# Mutating a minibinder against a bacterial short-chain dehydrogenase/reductase

The target, a short-chain dehydrogenase/reductase (SDR): MATYLITGTNRGIGYEYCRQLKERGDTVIAVCRTASEELKQLGVRVEEGIDITSDASVADLCDRLGDSAIDVLINNAGIVKRVTLEDLNFDSIREQFEVNTLGALRVTHALLPNLKAGSKIALMTSRMGSIADNTSGSSYGYRMSKVALSMAGKSLSLDLKPREIAVAILHPGLVQTRMTNFTSGGITPEESVQGLLKRIDELTLENTGTFWHANGEVLPW

The starting 88-residue minibinder: SKAEKVLKLIEELIELAEKEEDKEEIKKIIEKILDVIEDNKELIVKHMEKSEGLKKRLFEVVDKKLGGYKDKLEFAVEFLNNIEDEYQ

In silico complex, binder last:
Amino acid sequence: MATYLITGTNRGIGYEYCRQLKERGDTVIAVCRTASEELKQLGVRVEEGIDITSDASVADLCDRLGDSAIDVLINNAGIVKRVTLEDLNFDSIREQFEVNTLGALRVTHALLPNLKAGSKIALMTSRMGSIADNTSGSSYGYRMSKVALSMAGKSLSLDLKPREIAVAILHPGLVQTRMTNFTSGGITPEESVQGLLKRIDELTLENTGTFWHANGEVLPW
Amino acid sequence: SKAEKVLKLIEELIELAEKEEDKEEIKKIIEKILDVIEDNKELIVKHMEKSEGLKKRLFEVVDKKLGGYKDKLEFAVEFLNNIEDEYQ
Repeated sequence: MATYLITGTNRGIGYEYCRQLKERGDTVIAVCRTASEELKQLGVRVEEGIDITSDASVADLCDRLGDSAIDVLINNAGIVKRVTLEDLNFDSIREQFEVNTLGALRVTHALLPNLKAGSKIALMTSRMGSIADNTSGSSYGYRMSKVALSMAGKSLSLDLKPREIAVAILHPGLVQTRMTNFTSGGITPEESVQGLLKRIDELTLENTGTFWHANGEVLPW
Repeated sequence: SKAEKVLKLIEELIELAEKEEDKEEIKKIIEKILDVIEDNKELIVKHMEKSEGLKKRLFEVVDKKLGGYKDKLEFAVEFLNNIEDEYQ
């Protein structure tokens, strides 16, 4: 039994993380801005009212946690918005960077006192942030925010290795949901989280700082 | 209604992409479709049944005609999965 803290837990991958972790007997601390009815019904500890883009809000989360030990921190909160060369919305780029990159780093930094030797950090990034895998261009804000998160994850893995804290940089795969259940080559949220948890369970100091697909493939940077 | 106009526009753009052979033109049409969806998120979510059918056709166009651009499909999927929320 381990204690997991997860951001972005109302729907999708974050909710499914909480559901599977509770089912297997782990302690779950679900962090969100406003708890969904599905999350409330799950019966895990919910810390709502937390905006990961705000120093004050993350400090409040730290106060609620006190000295509690966290075995696994999963940074899952994120947003996806369209930004093209024809419509370069710099406010959107900044917003995606604030949430997807700085939000994850802010939470990780603030919660370091709650992590110990043997603790793990998972960062939910995307293959959209892979430079090598970028063949169609566009999506400036999202791609930039996710490659920046992947870079932050790599630095964290090197900086935290002396503290015996390992870091996984994770892509969930092509996830089929109610909105997308007909995509070719997709996997269910359940299958995705099953694979993601396997990556986290197998995370060690020897494989820290690896960019994984949920299915176990190493993705190019 | 505004909903009917938005869904009709998306459908017409999908039809244009389905008929188009030039990959660069298809990419431009796909970007326009995603832009319309982004601007009208609440209407799309509210009219899920009709919009699900249109989104299926959109993904089929991307998969079949832009197969060499897997990251375009990836973005469309990640965008649509996140359509209802900024960061849960």

The site consisted mostly of target loops. Binder helix 5 ran from target Thr135 and Ser136, past Met128, Tyr142, Val80 and Leu174, to Arg11. Helix 2 faced target Arg82, while helix 4 lay against target Arg178, Met179 and Phe182.

Every structure and binding outcome here was computed, not measured. Each variant was made from the best design so far, called the parent, and all mutations were in the binder.

## 1. p.Glu38Lys

It would seem that p.Glu38Lys left predicted affinity far lower. Binder Glu38, on helix 2, had hydrogen-bonded to the backbone of target Arg82, whereas the variant could not be placed reliably. Losing that bond and putting a positive charge beside an arginine probably both hurt. The starting design stayed.

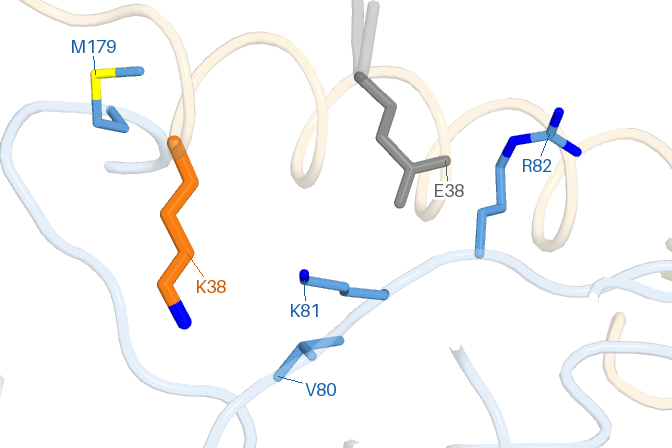
p.Glu38Lys overlaid on the parent's pose, with the old side chain gray, the new one orange, and target Val80, Lys81, Arg82 and Met179 blue. The close-ups each come from a single predicted structure, whose polar contacts are dashed; some don't hold up in repeat predictions, and the text doesn't count them.

## 2. p.Asp85Tyr

The predicted effect of p.Asp85Tyr on affinity was beneficial. Near the end of helix 5, the aspartate had formed a salt bridge with target Arg11. Tyrosine gave that up and lay against both Arg11 and Gly12, perhaps fitting this loop better in this particular parent. It was carried forward.

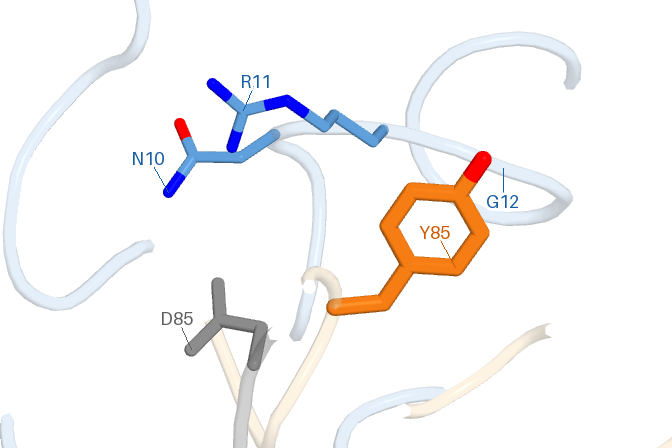
p.Asp85Tyr beside target Asn10, Arg11 and Gly12.

## 3. p.Glu31Lys, p.Glu84Asp and p.Tyr87Phe

Modeled together, p.Glu31Lys, p.Glu84Asp and p.Tyr87Phe appeared to impair binding severely, leaving no trustworthy pose. In the parent, Glu31 had paired with target Arg82, while Glu84 only grazed target Arg11 and Tyr87 held no persistent contact. I suspected the charge reversal beside Arg82, although it was not tested alone. All three were discarded.

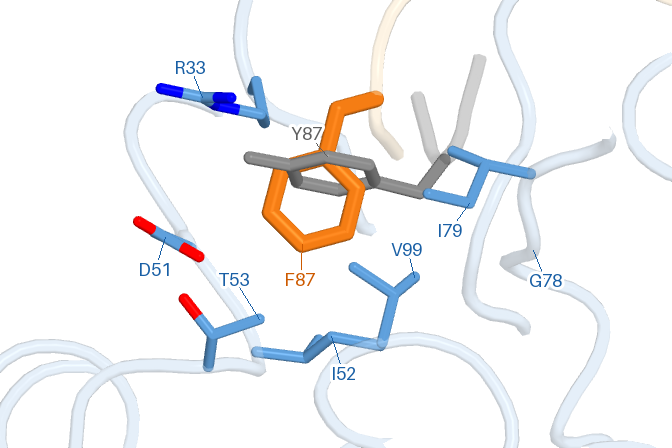
p.Tyr87Phe with target Arg33, Asp51, Ile79 and Val99.

## 4. p.Glu74Gln and p.Asn82Tyr

Placed in the parent, p.Glu74Gln and p.Asn82Tyr shifted predicted binding favorably. On helix 5, Glu74 had touched only target Met128. Glutamine also reached target Arg127 and His171 and hydrogen-bonded to the Gly173 backbone, plausibly because an amide can donate a bond where a carboxylate cannot. Binder Tyr82 stayed against target Ile79 and Val80 but lost the asparagine's bonds to the Gly78 and Val80 backbone. Both were kept, their separate contributions unknown.

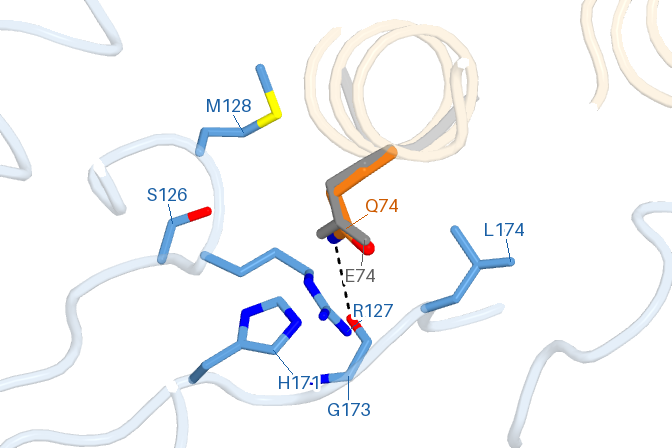
p.Glu74Gln among target Arg127, Met128, His171 and Gly173.

## 5. p.Glu31Asp, p.Lys55Ile and p.Ala76Ile

Per the model, binding moved upward after p.Glu31Asp, p.Lys55Ile and p.Ala76Ile. The shorter acid at 31 preserved the salt bridge with target Arg82. On helix 4, Ile55 lost the lysine's contact with target Phe182 but offered Met179 a nonpolar partner. Binder position 76 made no lasting contact before or after, and binder Glu52 replaced Glu49 in pairing with target Arg178. No single cause stood out, and all three went forward.

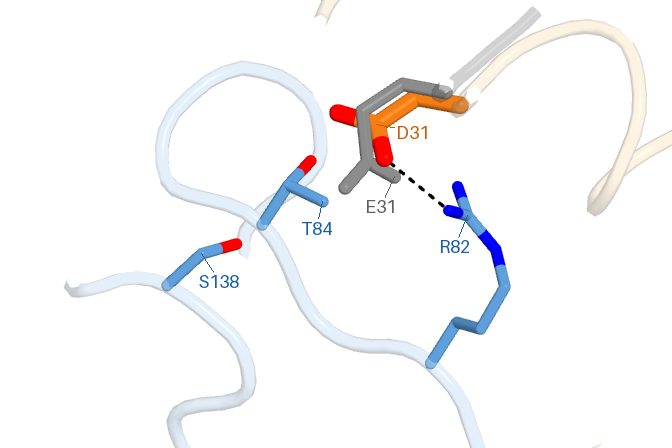
p.Glu31Asp near target Arg82, Thr84 and Ser138.

## 6. p.Asp63Tyr and p.Lys72Ile

Together, p.Asp63Tyr and p.Lys72Ile seemed to leave predicted affinity where it was. Binder Asp63 had had no regular partner, whereas tyrosine reached target Thr183 and Ser184 and bonded to the latter's backbone. Binder Ile72 settled against target Ser136, which lysine had only brushed. The added contact brought no evident gain, and the parent stood.

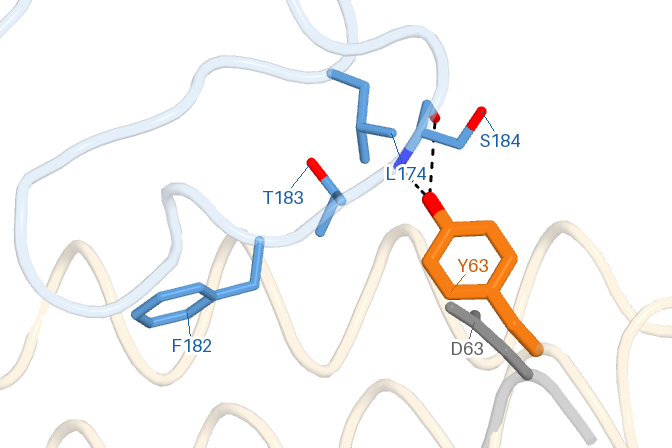
p.Asp63Tyr with target Phe182, Thr183 and Ser184.

## 7. p.Met48Tyr and p.Gln88Asp

No appreciable effect on affinity was expected from p.Met48Tyr with p.Gln88Asp. Tyrosine kept the methionine's packing against target Arg178 and Met179 and added a bond to the Arg178 backbone. At the binder's C-terminus, aspartate retained hydrogen bonding to target Arg11 but lost the packing. Target Arg178 also switched its salt bridge from binder Glu52 to Glu84. Gains and losses may have canceled, and neither mutation was kept.

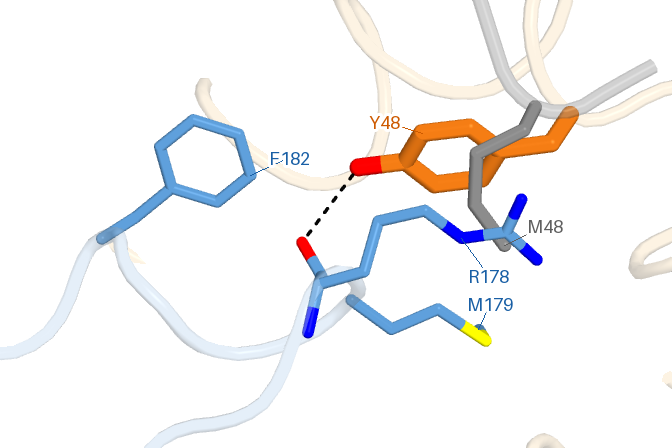
p.Met48Tyr beside target Arg178, Met179 and Phe182.

## 8. p.Lys72Leu

Modeled alone, p.Lys72Leu appeared to enhance binding, and it joined the parent. Both side chains merely skimmed target Ser136, so the contacts did not explain the gain. Leucine might suit this early part of helix 5 better than lysine or the β-branched isoleucine, though isoleucine had been tried only alongside another mutation.

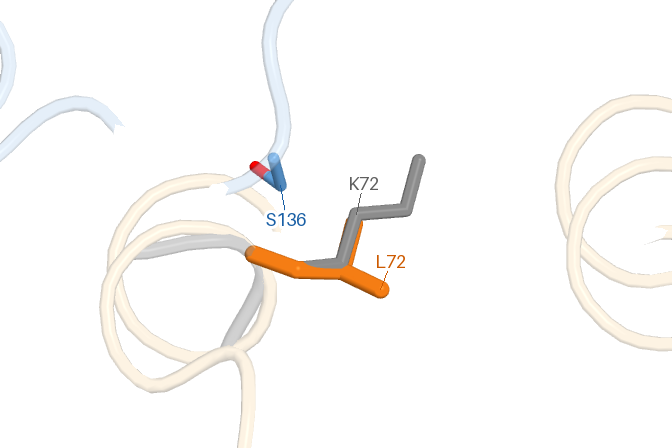
p.Lys72Leu next to target Ser136.

## 9. p.Tyr85Asp

The reversion p.Tyr85Asp, placed in this parent, left computed binding about where it was. Tyrosine had covered target Arg11, Gly12 and Thr177, while aspartate held only Arg11, through packing and a backbone hydrogen bond. The ring's earlier advantage therefore seemed to depend on the rest of the design. Tyrosine stayed.

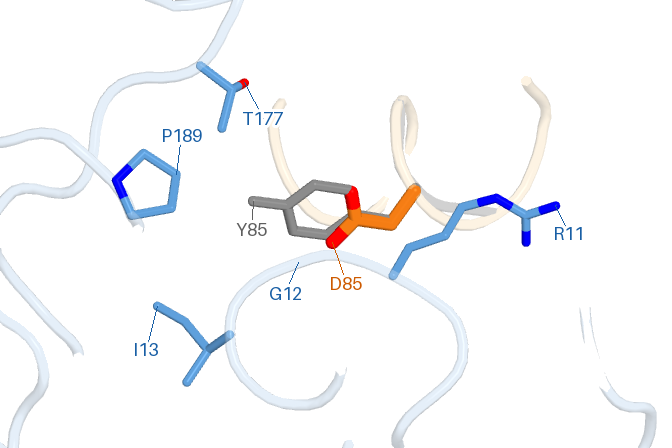
p.Tyr85Asp with target Arg11, Gly12 and Thr177.

## 10. p.Asp35Met and p.Lys41Pro

Relative to the parent, modeled binding rose after p.Asp35Met and p.Lys41Pro. On helix 2, methionine traded a salt bridge with target Arg82 for packing against it, something an arginine's long side chain readily allows. Nearby, binder Lys27 gained a bond to the target Ser136 backbone and binder Asp31 reached target Thr84, while binder Leu34 left Arg82. Position 41, in helix 3, made no stable target contact as either residue, so any effect of proline was presumably indirect. Both were adopted.

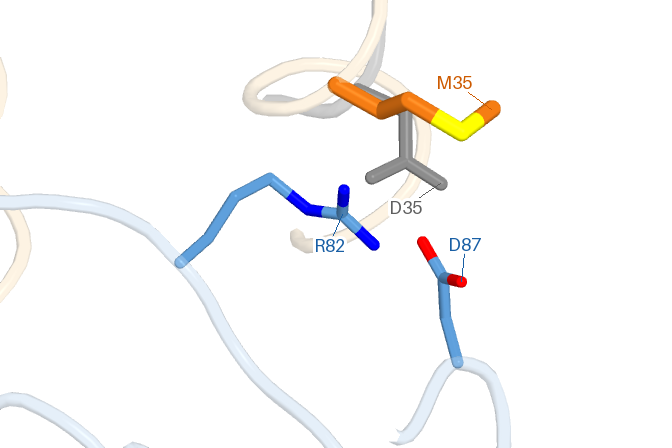
p.Asp35Met near target Arg82 and Asp87.

## 11. p.Lys28Phe and p.Glu78Asp

It would seem that p.Lys28Phe and p.Glu78Asp left predicted affinity unchanged. Either residue at binder position 28 scarcely met target Glu86. On helix 5, the shorter Asp78 kept the hydrogen bond to target Tyr142 and lost that to Ser126, with new packing against Val80 perhaps compensating. The parent was retained.

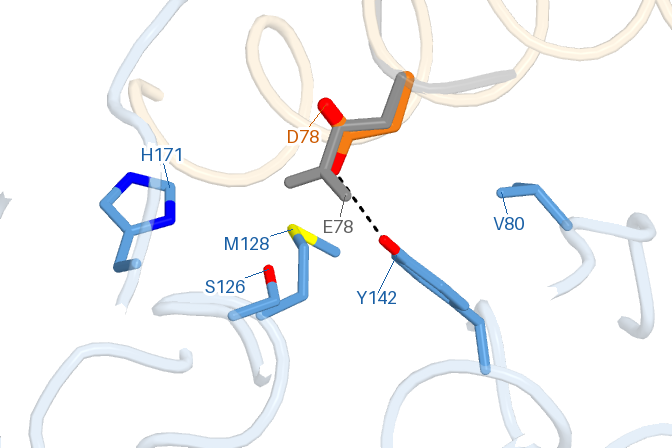
p.Glu78Asp among target Val80, Ser126 and Tyr142.

## 12. p.Ile55Leu

The expected effect of p.Ile55Leu on affinity was negligible. Leucine maintained the contact with target Met179 and extended to Phe182. This nonpolar patch apparently accepted either shape, and isoleucine remained.

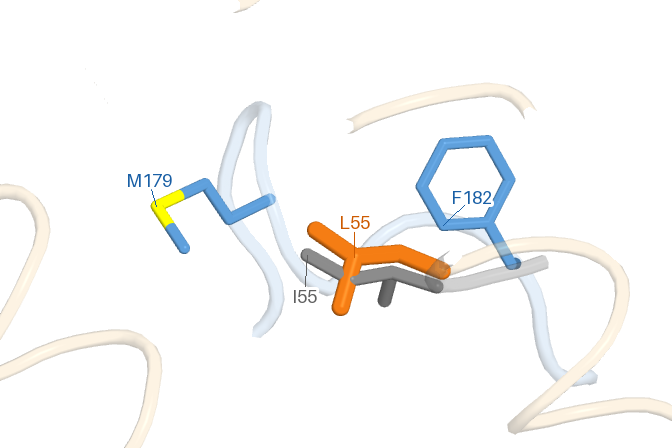
p.Ile55Leu beside target Met179 and Phe182.

## 13. p.Ile44Arg, p.Val77Leu and p.Gln88Ile

In the model, p.Ile44Arg, p.Val77Leu and p.Gln88Ile together appeared to impair binding. Binder Arg44, on helix 3, leaned on target Met179, which isoleucine had hardly reached. Binder Leu77 added target Gln176 to the valine's contacts with Leu174 and Thr180, and position 88 stayed against target Arg11. However, binder Glu38 lost its bond to the target Arg82 backbone, and binder Ile55 came off target Met179. The extra bulk may have displaced the binder, but no one mutation could be blamed. None was kept.

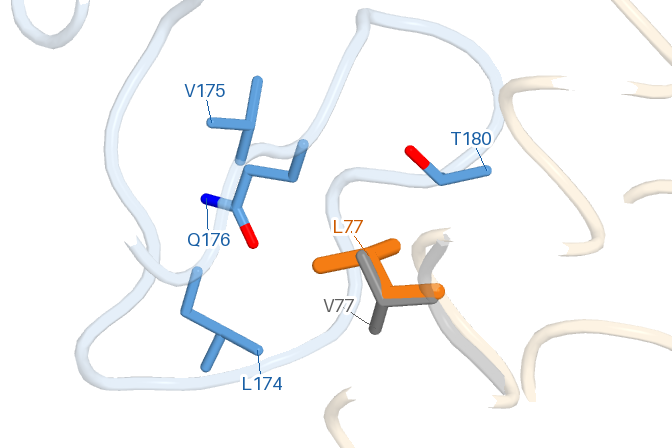
p.Val77Leu with target Leu174, Gln176 and Thr180.

## 14. p.Tyr85Phe

Introduced into the parent, p.Tyr85Phe left predicted binding much as before. Phenylalanine rested on target Arg11, Gly12 and Thr177 just as tyrosine had, suggesting that the hydroxyl contributed little. The parent stood.

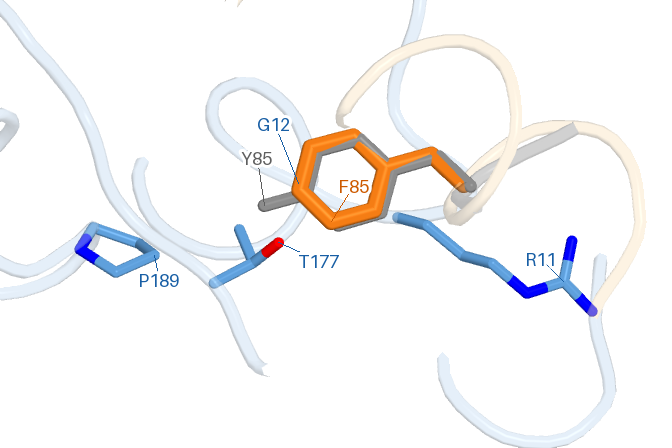
p.Tyr85Phe near target Arg11, Gly12 and Thr177.

## 15. p.Tyr85Glu

Per the model, binding moved neither up nor down after p.Tyr85Glu. Glutamate lost target Thr177 but still lay along Arg11 and Gly12, adding a backbone hydrogen bond with Arg11. An acid apparently served as well as a ring here, and tyrosine was retained.

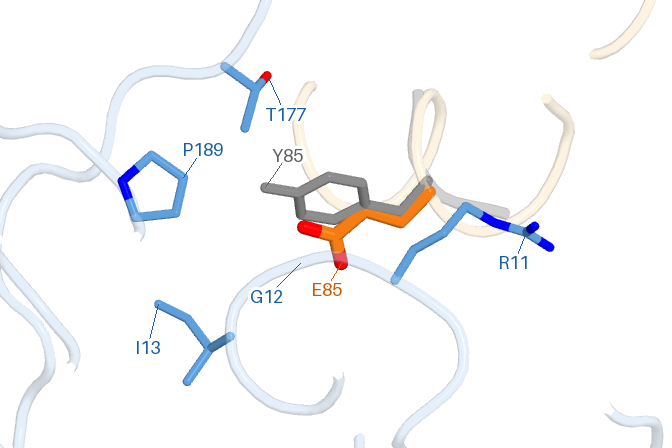
p.Tyr85Glu beside target Arg11, Gly12 and Thr177.

## 16. p.Met35Asp, p.Tyr69Asp and p.Gln74Glu

The combination of p.Met35Asp, p.Tyr69Asp and p.Gln74Glu seemed to leave predicted affinity lower. Binder Asp35 exchanged packing on target Arg82 for the old salt bridge. In the loop before helix 5, Asp69 only grazed target Thr135 and Ser136, where tyrosine had packed. Binder Glu74 kept target Arg127 and Met128 but lost His171, Leu174 and the Gly173 backbone bond. Each acid thus gave up packing and could have contributed, and the variant was dropped.

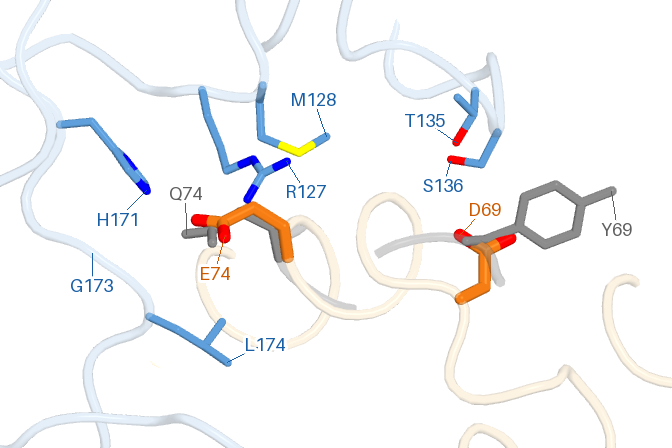
p.Gln74Glu and p.Tyr69Asp with target Met128, Thr135, Ser136, His171 and Gly173.

## 17. p.Met35Leu

No real effect on affinity was expected from p.Met35Leu. Leucine lay against target Arg82 as methionine had, which argued against any special need for sulfur. Methionine stayed.

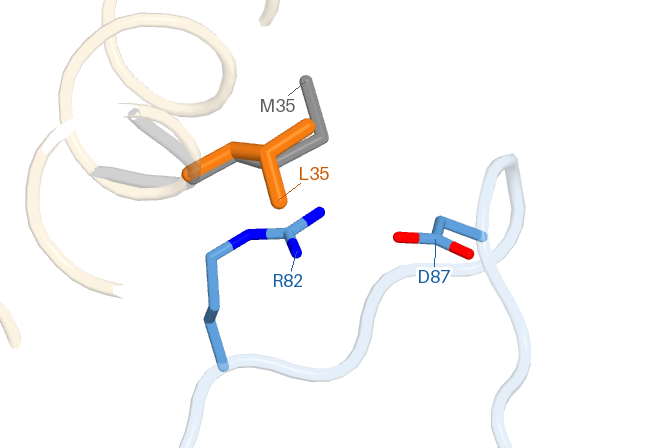
p.Met35Leu near target Arg82 and Asp87.

## The best design and what the target wanted

The best design overall was variant 10: SKAEKVLKLIEELIELAEKEEDKEEIKKIIDKILMVIEDNPELIVKHMEKSEGLIKRLFEVVDKKLGGYKDLLQFIVEFLNYIEYEYQ

It carried p.Glu31Asp, p.Asp35Met, p.Lys41Pro, p.Lys55Ile, p.Lys72Leu, p.Glu74Gln, p.Ala76Ile, p.Asn82Tyr and p.Asp85Tyr. Its interface was modeled with confidence, and its predicted binding was far better than the starting design's.

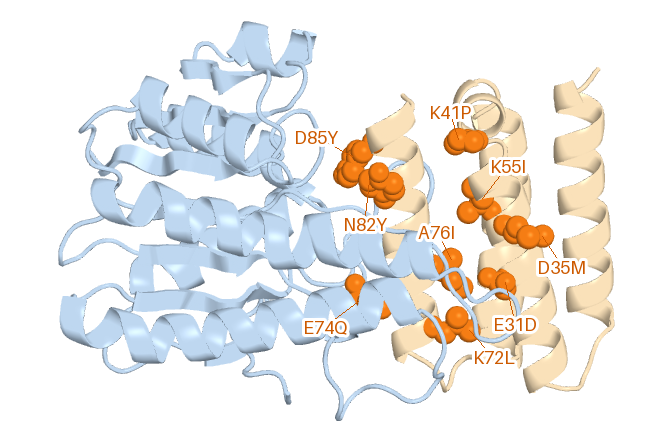
The whole final complex, with the target pale blue, the binder pale orange and side chains that differ from the start as orange spheres.

The predictions favored an interface built around binder helix 5. Binder Asp71 bonded to target Thr135, Ser136 and Arg143, binder Phe75 sat among target Val80, Met128 and Tyr142, and binder Asn81 bonded to target Val175, Thr177 and Thr180. These were never mutated, so their importance was inferred from structure alone. The better designs also had an amide at 74 for the target Gly173 backbone, and kept an acid at 78 for target Tyr142 and an aromatic ring at 69. Leucine at 72 helped for reasons that remained unclear, while 85 accepted rings or acids in later parents.

On the flanks, the predictions favored meeting target Arg82 with acids at binder positions 31 and 38 and methionine or leucine at 35, and meeting target Met179 with isoleucine or leucine at 55. They argued most strongly against lysine facing Arg82, shown directly at 38 and suspected at 31. They also disfavored acids at 35, 69 and 74 together, and the combination of binder Arg44, Leu77 and Ile88.